Engineer: The target is a transposase from Pseudomonadota: MARPLRFEFAGALYHVTSRGDGREDIFCAVGDRRVFIDVLAGVWGRFNWIIHAYCLMTNHYHLLVEIPDGNLSKGMRELNGVYTQRFNRVYQRVGHVFQGR

The starting binder is a nanobody, numbered sequentially: QVQLQESGGGLEQPGGSLRLSCATSGVDFDDYLVGWYRQAPGKQRELVATFLRGGRTLYADFVEGRFTISRDNAKNTVYLQMNGLRPEDTAVYYCHALELLPSSGRGYLYWGQGTQVTVSS

Predicted complex (target, then binder):
């Protein structure tokens, strides 16, 4: 299981990608994208992010995000973690949804 | 096409008040999260207040109950009532709209041109 290195700097702009574990789908229905967007909006507000764009594929997502407070790792843990809990509940699964977690 | 036009900035004394307006066009409040960022000289932009889905609101911790976001759907306008102004509130205030399109799976953040708020003694 590989985790890309990231440098966290206050005010840095990031192109972020997260992918499903084993390249499995992370968005199986439109409702899953709605859940993800709601979680993302919460992280956005809580961590003072600036989300310039997002793109939700089937088995991965992209964010173009600016991180004024240098908290990318904490915000990503919350984003992926909360979505994982919701996804696992909906599909009656356990374990990781995202690669490297 | 999304357009955001801010107004209401100006010079104020500490403890004073200002009301910012963001006139929107091409924005459906069901499909966009509209709110306010600010950028102080030499600092990064930071979220001030925003609407969330379902009409809920979110405020940055530094607001400390001094600002109130509101909207008038008939006028397609979002407001920021700013009370108890402090010198550290000096910044350009930007209206923003975050596009929420779950069916397409993509969205962009749109900005207005900004309005200057200056708080000095």

Analyst: Every structure and binding outcome here is a computational prediction, and none has been measured.

Engineer: The first step is Gly105→Leu/Leu109→Pro in the binder's CDR3. Gly105 shares a backbone hydrogen bond with target Leu56, while Leu109 shares one with target His52 and rests against it and Ile51. What happens?

Analyst: The modelled interface deteriorates, with no reliable placement of the binder. Proline lacks a backbone NH and may disrupt pairing with the target's strand, though either swap could be responsible.

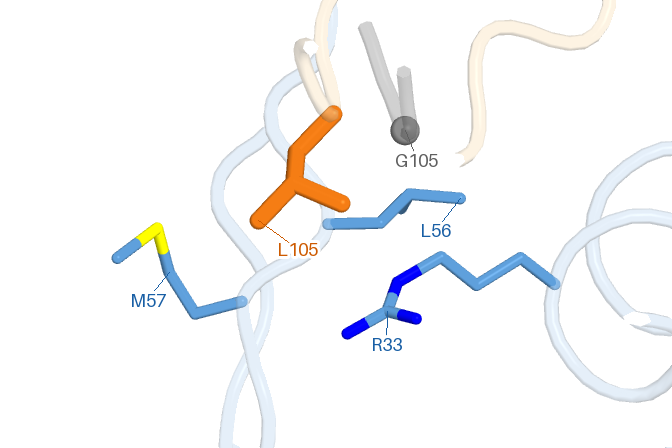
Gly105→Leu near target Arg33, Leu56 and Met57, with old side chains gray, new ones orange and target residues blue. Dashes in these pictures mark polar contacts in a single prediction; the text follows the consensus of the predictions, so the two can differ.

Engineer: What about Leu100→Phe, where the CDR3 leucine touches helical Ile37 on the target?

Analyst: The modelled interface improves, and this becomes the parent sequence. Phe100 reaches target Arg34 as well as Ile37, although binder Pro102 loses Ile37. The larger hydrophobic side chain probably covers the helix better.

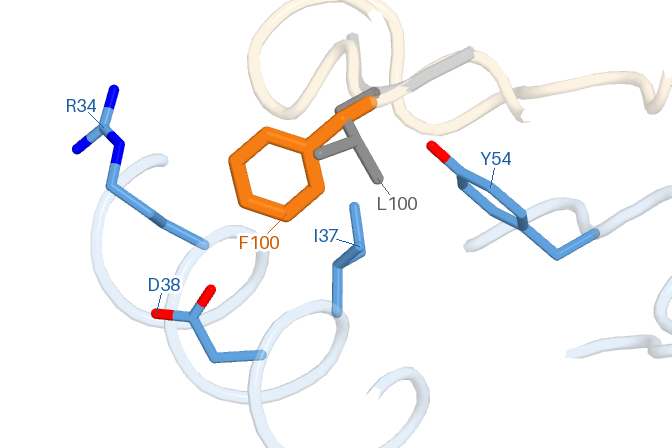
Leu100→Phe beside target Arg34, Ile37, Asp38 and Tyr54.

Engineer: Next is Phe100→His/Leu109→Ile. Phe100 meets target Arg34 and Ile37, and Leu109 meets target Ile51 and His52.

Analyst: The modelled interface deteriorates. Ile109 preserves leucine's contacts and binder Leu98 gains target Ile51, but His100 loses Arg34. A smaller, more polar ring may suit this patch less, though isoleucine could contribute too.

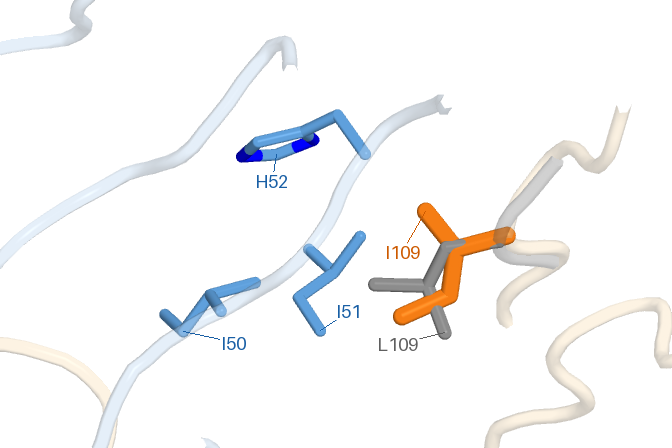
Leu109→Ile with target Ile50, Ile51 and His52.

Engineer: How does Leu98→Ile/Tyr108→Pro fare? These CDR3 residues lie against target Trp44 and Ala53, respectively.

Analyst: The modelled interface deteriorates sharply, leaving the binding geometry uncertain. Proline might distort the segment paired with the target's strand, and isoleucine's early branch might fit poorly beside Trp44.

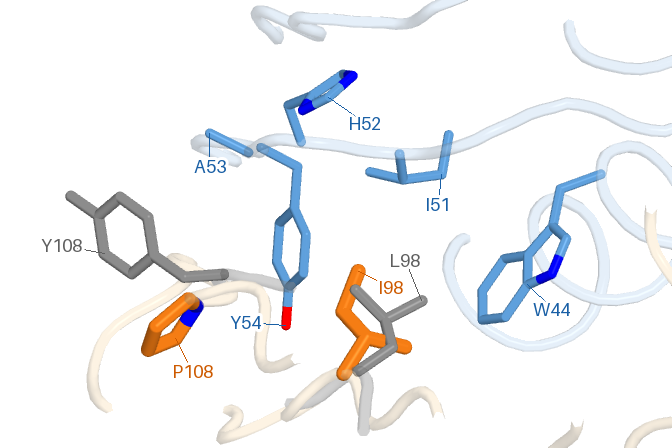
Leu98→Ile/Tyr108→Pro around target Trp44 and Ile51 through Tyr54.

Engineer: Consider Pro102→Met/Gly105→Met/Leu109→His. Pro102 touches target Arg33 and Arg34, while Gly105 and Leu109 bond to the target's backbone at Leu56 and His52.

Analyst: The modelled interface deteriorates severely, and no dependable complex emerges. Losing both proline's rigidity and glycine's freedom could reshape CDR3, while histidine is a more polar neighbour for target Ile51.

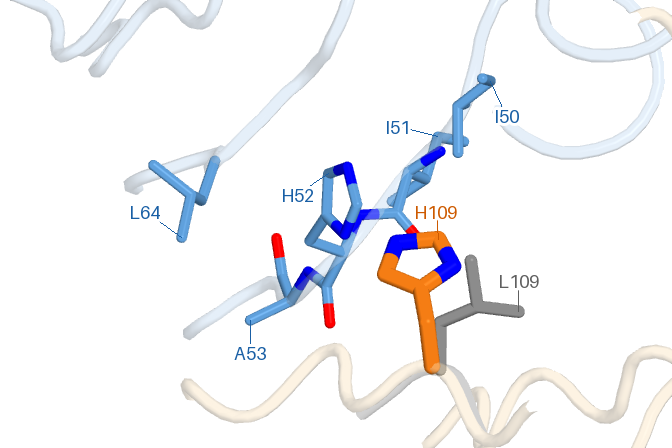
Leu109→His overlaid on the parent pose, near target Ile50 through Ala53 and Leu64.

Engineer: And His96→Phe/Gly105→Ala? In CDR3, His96 contacts target Trp44, and Gly105 pairs with target Leu56.

Analyst: Here the modelled interface deteriorates. Both interactions survive, but binder Leu101 loses its backbone hydrogen bond to target Tyr54. Even a methyl group at 105 may shift the loop, although Phe96 cannot be ruled out.

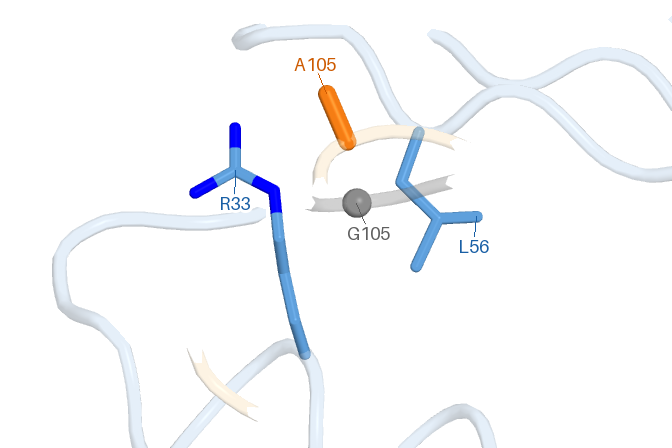
Gly105→Ala beside target Arg33 and Leu56.

Engineer: Take Arg56→Tyr/Gly107→Met. Binder Arg56, in CDR2, grazes target Asp38, and Gly107 in CDR3 bonds backbone to backbone with target Tyr54.

Analyst: The modelled interface deteriorates greatly, with no convincing docked arrangement. Methionine may lack room where the backbones meet, and tyrosine removes a positive charge near Asp38.

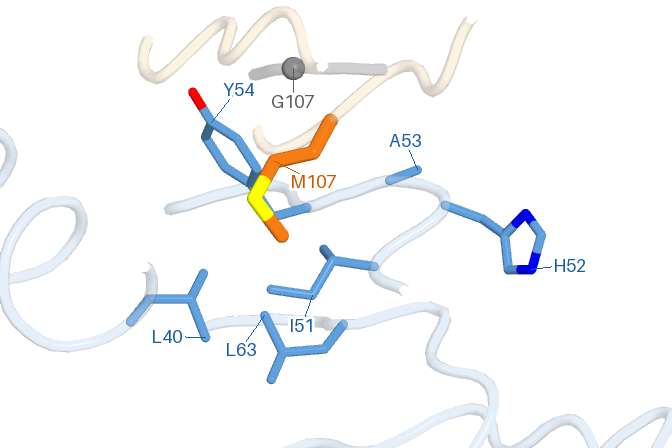
Gly107→Met overlaid on the parent pose, among target Leu40, Ile51 through Tyr54 and Leu63.

Engineer: What does Leu52→Glu do? This CDR2 leucine only brushes target Ala41.

Analyst: The modelled interface is essentially unchanged, so the parent sequence stays. Glu52 finds no lasting partner, and binder Leu47 loses target Gly45. Leucine apparently contributes little in this setting.

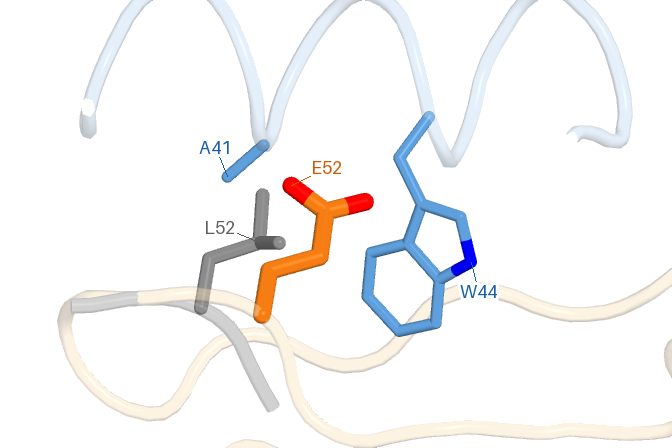
Leu52→Glu near target Ala41 and Trp44.

Engineer: Now Arg106→Glu/Gly107→Leu in CDR3. Arg106 lies against target Cys55, beside Gly107's backbone bond to target Tyr54.

Analyst: The modelled interface deteriorates markedly, and the binder has no well-defined position. Crowding at 107 is again plausible, but the charge reversal is not tested separately.

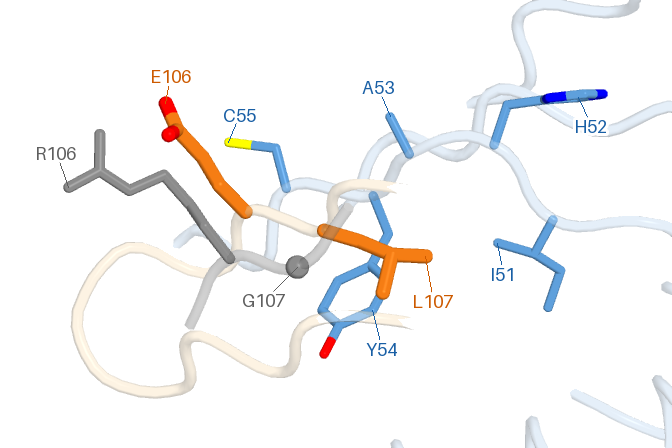
Arg106→Glu/Gly107→Leu along target Ile51 through Cys55.

Engineer: What follows from Leu33→Tyr/Ser104→Arg? Leu33 in CDR1 touches target Trp44, while Ser104 in CDR3 has no persistent contact.

Analyst: The modelled interface improves, and both swaps carry forward. Tyr33 spans target Ile37, Ala41 and Trp44, while Arg104 remains unengaged. Binder Leu98 gains target Ile51, though binder Tyr37 and Leu47 lose packing against Trp44 and Gly45, respectively. Broader coverage of the helix may explain the gain, but tyrosine's share is not isolated.

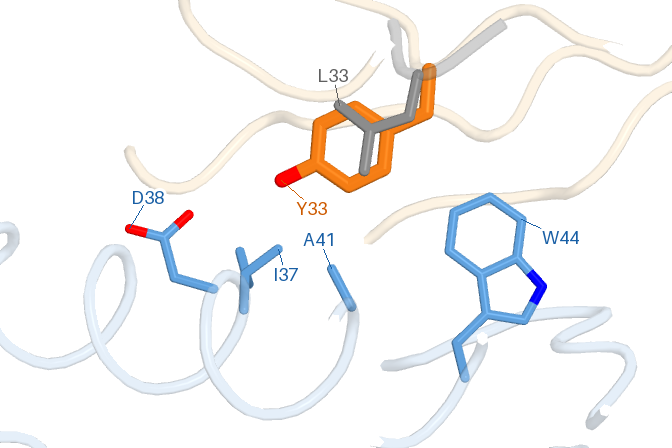
Leu33→Tyr facing target Ile37, Asp38, Ala41 and Trp44.

Engineer: Then there is His96→Leu/Gly105→Ile/Gly107→Glu. The histidine meets target Trp44, and the glycines pair with target Leu56 and Tyr54.

Analyst: The modelled interface deteriorates steeply, without a trustworthy binding mode. Replacing both glycines could obstruct the close approach of the backbones, and a ring beside Trp44 is also lost.

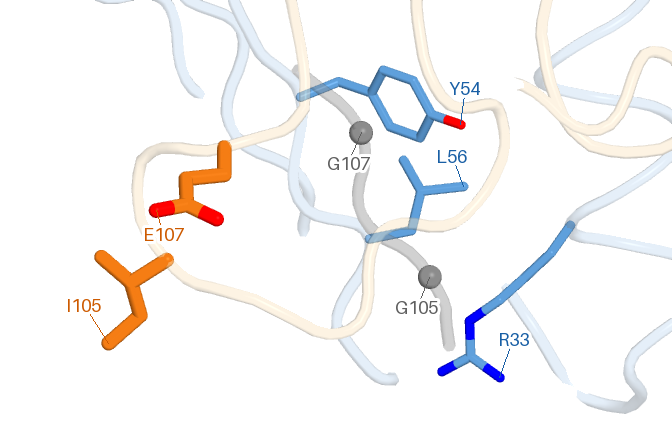
Gly105→Ile/Gly107→Glu overlaid on the parent pose, near target Arg33, Tyr54 and Leu56.

Engineer: How about Arg53→Lys/Glu99→Val/Arg106→Gln? Arg53 in CDR2 forms a salt bridge with target Asp38 and touches the like-charged Arg34. Glu99's backbone bonds to target Tyr54, and Arg106 contacts target Cys55.

Analyst: The modelled interface deteriorates substantially. Val99 and Gln106 keep those contacts, but Lys53 loses the salt bridge and packing while remaining near Arg34. Binder Leu52 also loses target Trp44, as binder Tyr37 regains packing there. Repulsion without a compensating salt bridge is a likely contributor, suggesting that charge alone cannot replace arginine's reach and shape.

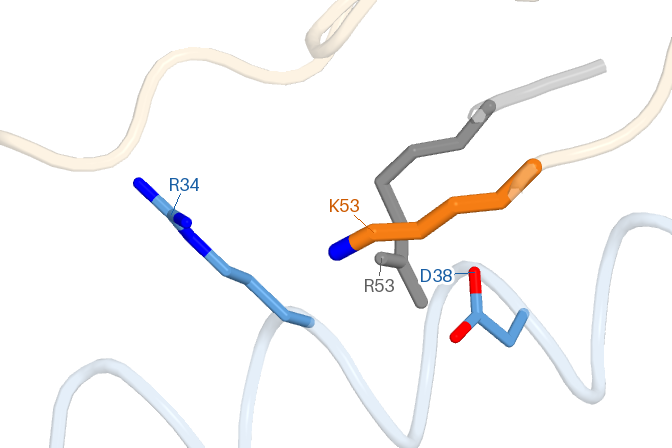
Arg53→Lys beside target Arg34 and Asp38.

Engineer: Suppose the step is Tyr33→Gly/Phe100→Met. Tyr33 covers target Ile37, Ala41 and Trp44, while Phe100 now touches just Ile37.

Analyst: The modelled interface improves, giving a new parent sequence. Gly33 drops out of contact, and Met100 takes over Ile37, Ala41 and Trp44. The swaps look complementary: removing the ring probably opens space for flexible methionine to lie along the helix.

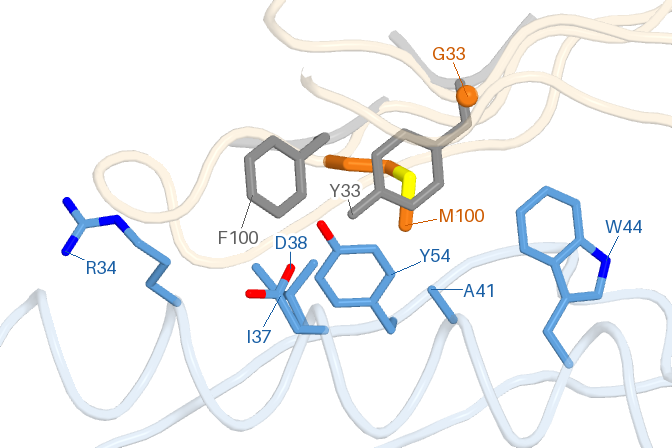
Tyr33→Gly/Phe100→Met near target Arg34, Ile37, Asp38, Ala41, Trp44 and Tyr54.

Engineer: What of Leu98→Asn/Leu101→Phe? Leu98 nestles against target Trp44 and Ile51, while Leu101 skims target Ile37 and Tyr54.

Analyst: The modelled interface deteriorates drastically, and the binder's placement becomes unreliable. Asparagine puts a polar amide between hydrophobic neighbours, a plausible cost, though phenylalanine could also disturb the loop.

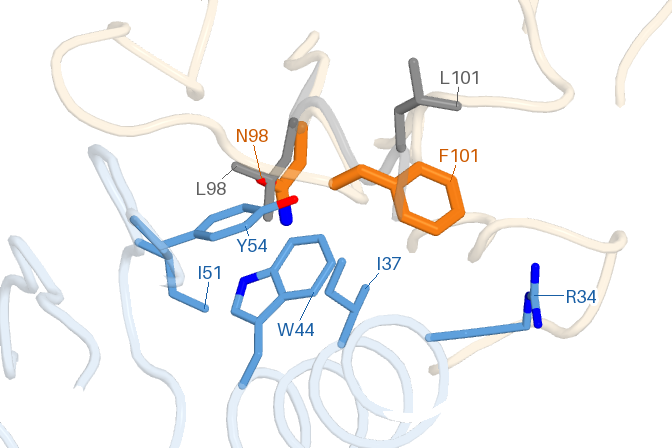
Leu98→Asn/Leu101→Phe overlaid on the parent pose, with target Arg34, Ile37, Trp44, Ile51 and Tyr54.

Engineer: Next comes Ser103→Asp/Gly107→Ala. Ser103 in CDR3 lightly touches target Val30, and Gly107 has its backbone bond to target Tyr54.

Analyst: The modelled interface deteriorates heavily. Asp103 still grazes Val30, and Ala107 keeps the bond. Both Ala107 and binder Leu98 now press against Tyr54, while binder Pro102 loses target Ile37. The methyl may displace the loop, but the contacts do not fully explain so large a decline.

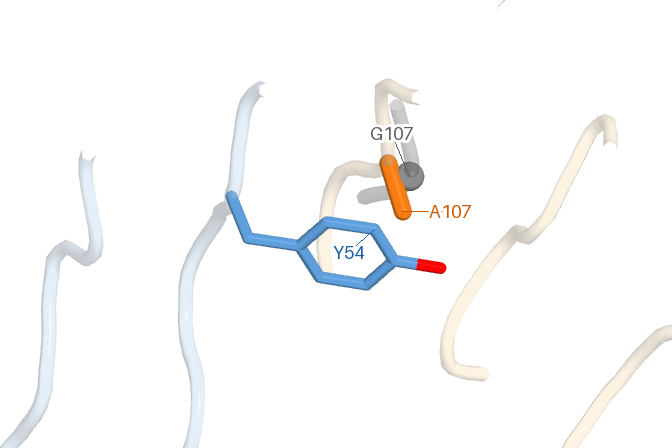
Gly107→Ala against target Tyr54.

Engineer: And Gly105→Ile/Gly107→Val, changing just the glycines paired with target Leu56 and Tyr54?

Analyst: The modelled interface deteriorates sharply, with no credible bound arrangement. At least one of these positions seems unable to accommodate a branched side chain, whether through crowding or backbone strain.

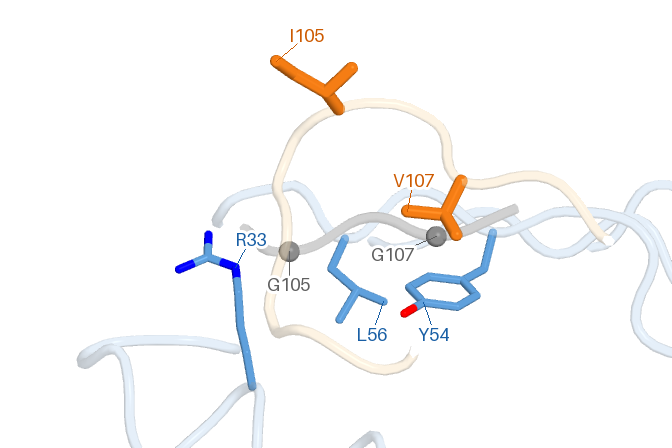
Gly105→Ile/Gly107→Val near target Arg33, Tyr54 and Leu56.

Engineer: What about Asp28→Asn/Leu58→Ala? Asp28 in CDR1 has no regular partner, and Leu58 in CDR2 rests on target Gly45.

Analyst: The modelled interface improves, and both swaps join the parent sequence. Asn28 stays clear of the target, Ala58 still meets Gly45, and binder Arg56 gains a hydrogen bond to the backbone of target Asp38. A smaller residue may let CDR2 settle closer, though neither swap is tested alone.

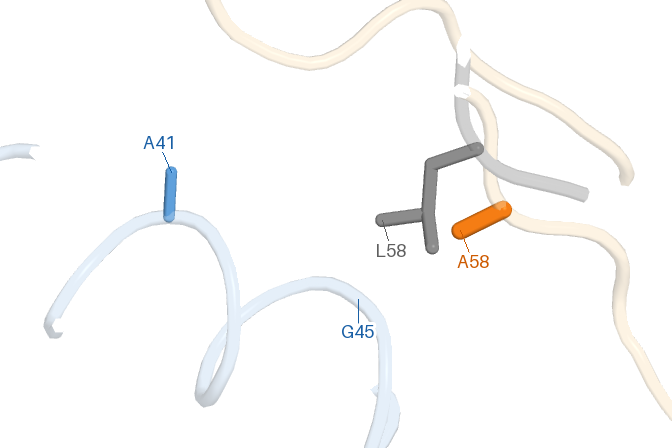
Leu58→Ala near target Ala41 and Gly45.

Engineer: Consider Tyr32→Asp/Leu101→Arg/Tyr108→Val. Tyr32 in CDR1 makes no consistent contact, Leu101 grazes target Ile37 and Tyr54, and Tyr108 lies against target Ala53.

Analyst: The modelled interface improves, and all three are kept. Asp32 remains unengaged, Arg101 grazes the same residues, and Val108 only brushes target His52 and Ala53. Binder Arg53 gains target Ile37, while binder Ala58 loses Gly45. These shifts offer no clear explanation.

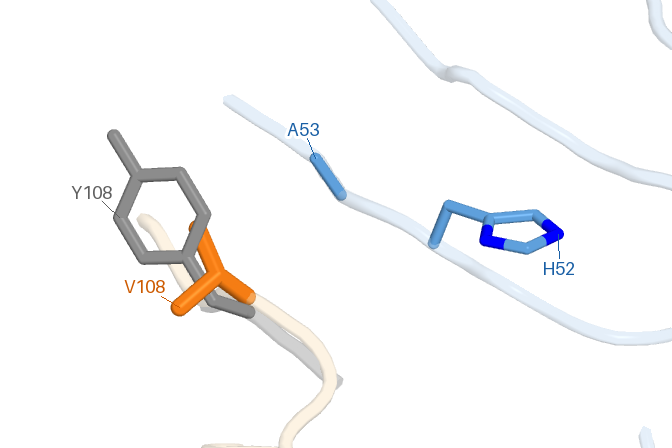
Tyr108→Val beside target His52 and Ala53.

Engineer: What happens with Gly33→Val, where the binder's glycine scarcely reaches target Trp44?

Analyst: The modelled interface deteriorates greatly. Val33 contacts Trp44, but binder Thr50, Leu52 and Met100 all lose it, while Leu98 gains target Tyr54. Since leucine and tyrosine were accommodated before Met100 arrived, valine probably intrudes on space that the methionine arrangement needs.

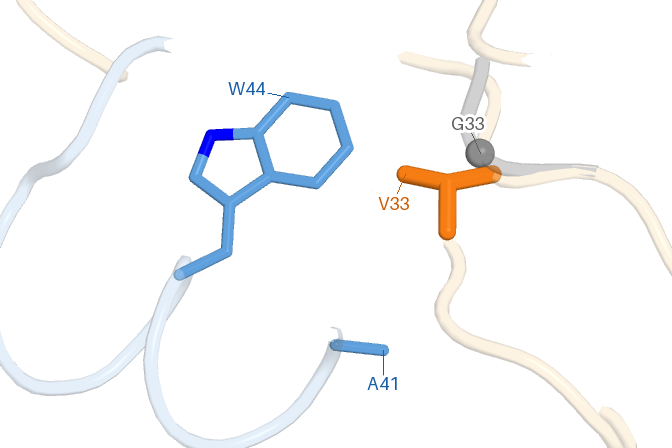
Gly33→Val facing target Ala41 and Trp44.

Engineer: Which design is best overall?

Analyst: It carries Asp28→Asn/Tyr32→Asp/Leu33→Gly/Leu58→Ala/Leu100→Met/Leu101→Arg/Ser104→Arg/Tyr108→Val. Its modelled interface improves greatly over the start and is predicted with confidence.

Its sequence is: QVQLQESGGGLEQPGGSLRLSCATSGVNFDDDGVGWYRQAPGKQRELVATFLRGGRTAYADFVEGRFTISRDNAKNTVYLQMNGLRPEDTAVYYCHALEMRPSRGRGVLYWGQGTQVTVSS

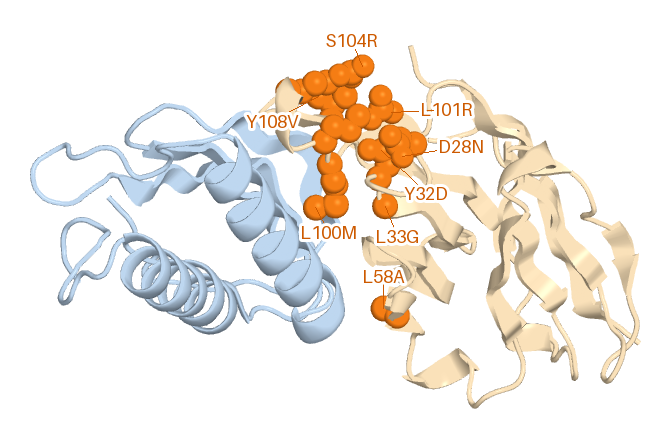
The whole final complex, with the target pale blue, the binder pale orange and side chains differing from the start as orange spheres.

Engineer: So what does this target want from a binder?

Analyst: The predictions favor a CDR3 that pairs with the target's strand, with binder Gly105, Gly107 and Leu109 bonding to the backbone of Leu56, Tyr54 and His52. Binder Glu99 adds a backbone bond to Tyr54, and Arg106 covers target Cys55. Every variant replacing either glycine fares worse, although none changes one alone.

On the helix, they favor flexible, hydrophobic Met100 across target Ile37, Leu40, Ala41 and Trp44, with glycine at binder position 33 leaving room. Binder Thr50, Leu52, His96 and Leu98 surround Trp44, and framework Tyr37 hydrogen-bonds to it while touching target Ile50. Binder Pro102 meets target Arg34 and Ile37, and Arg53 supplies the salt bridge to target Asp38.

The predictions argue against valine at binder position 33 alongside Met100. More tentatively, since these swaps come in combinations, they disfavor side chains at 105 and 107, proline at 108 or 109, polar residues at 98 or 100, and lysine at 53.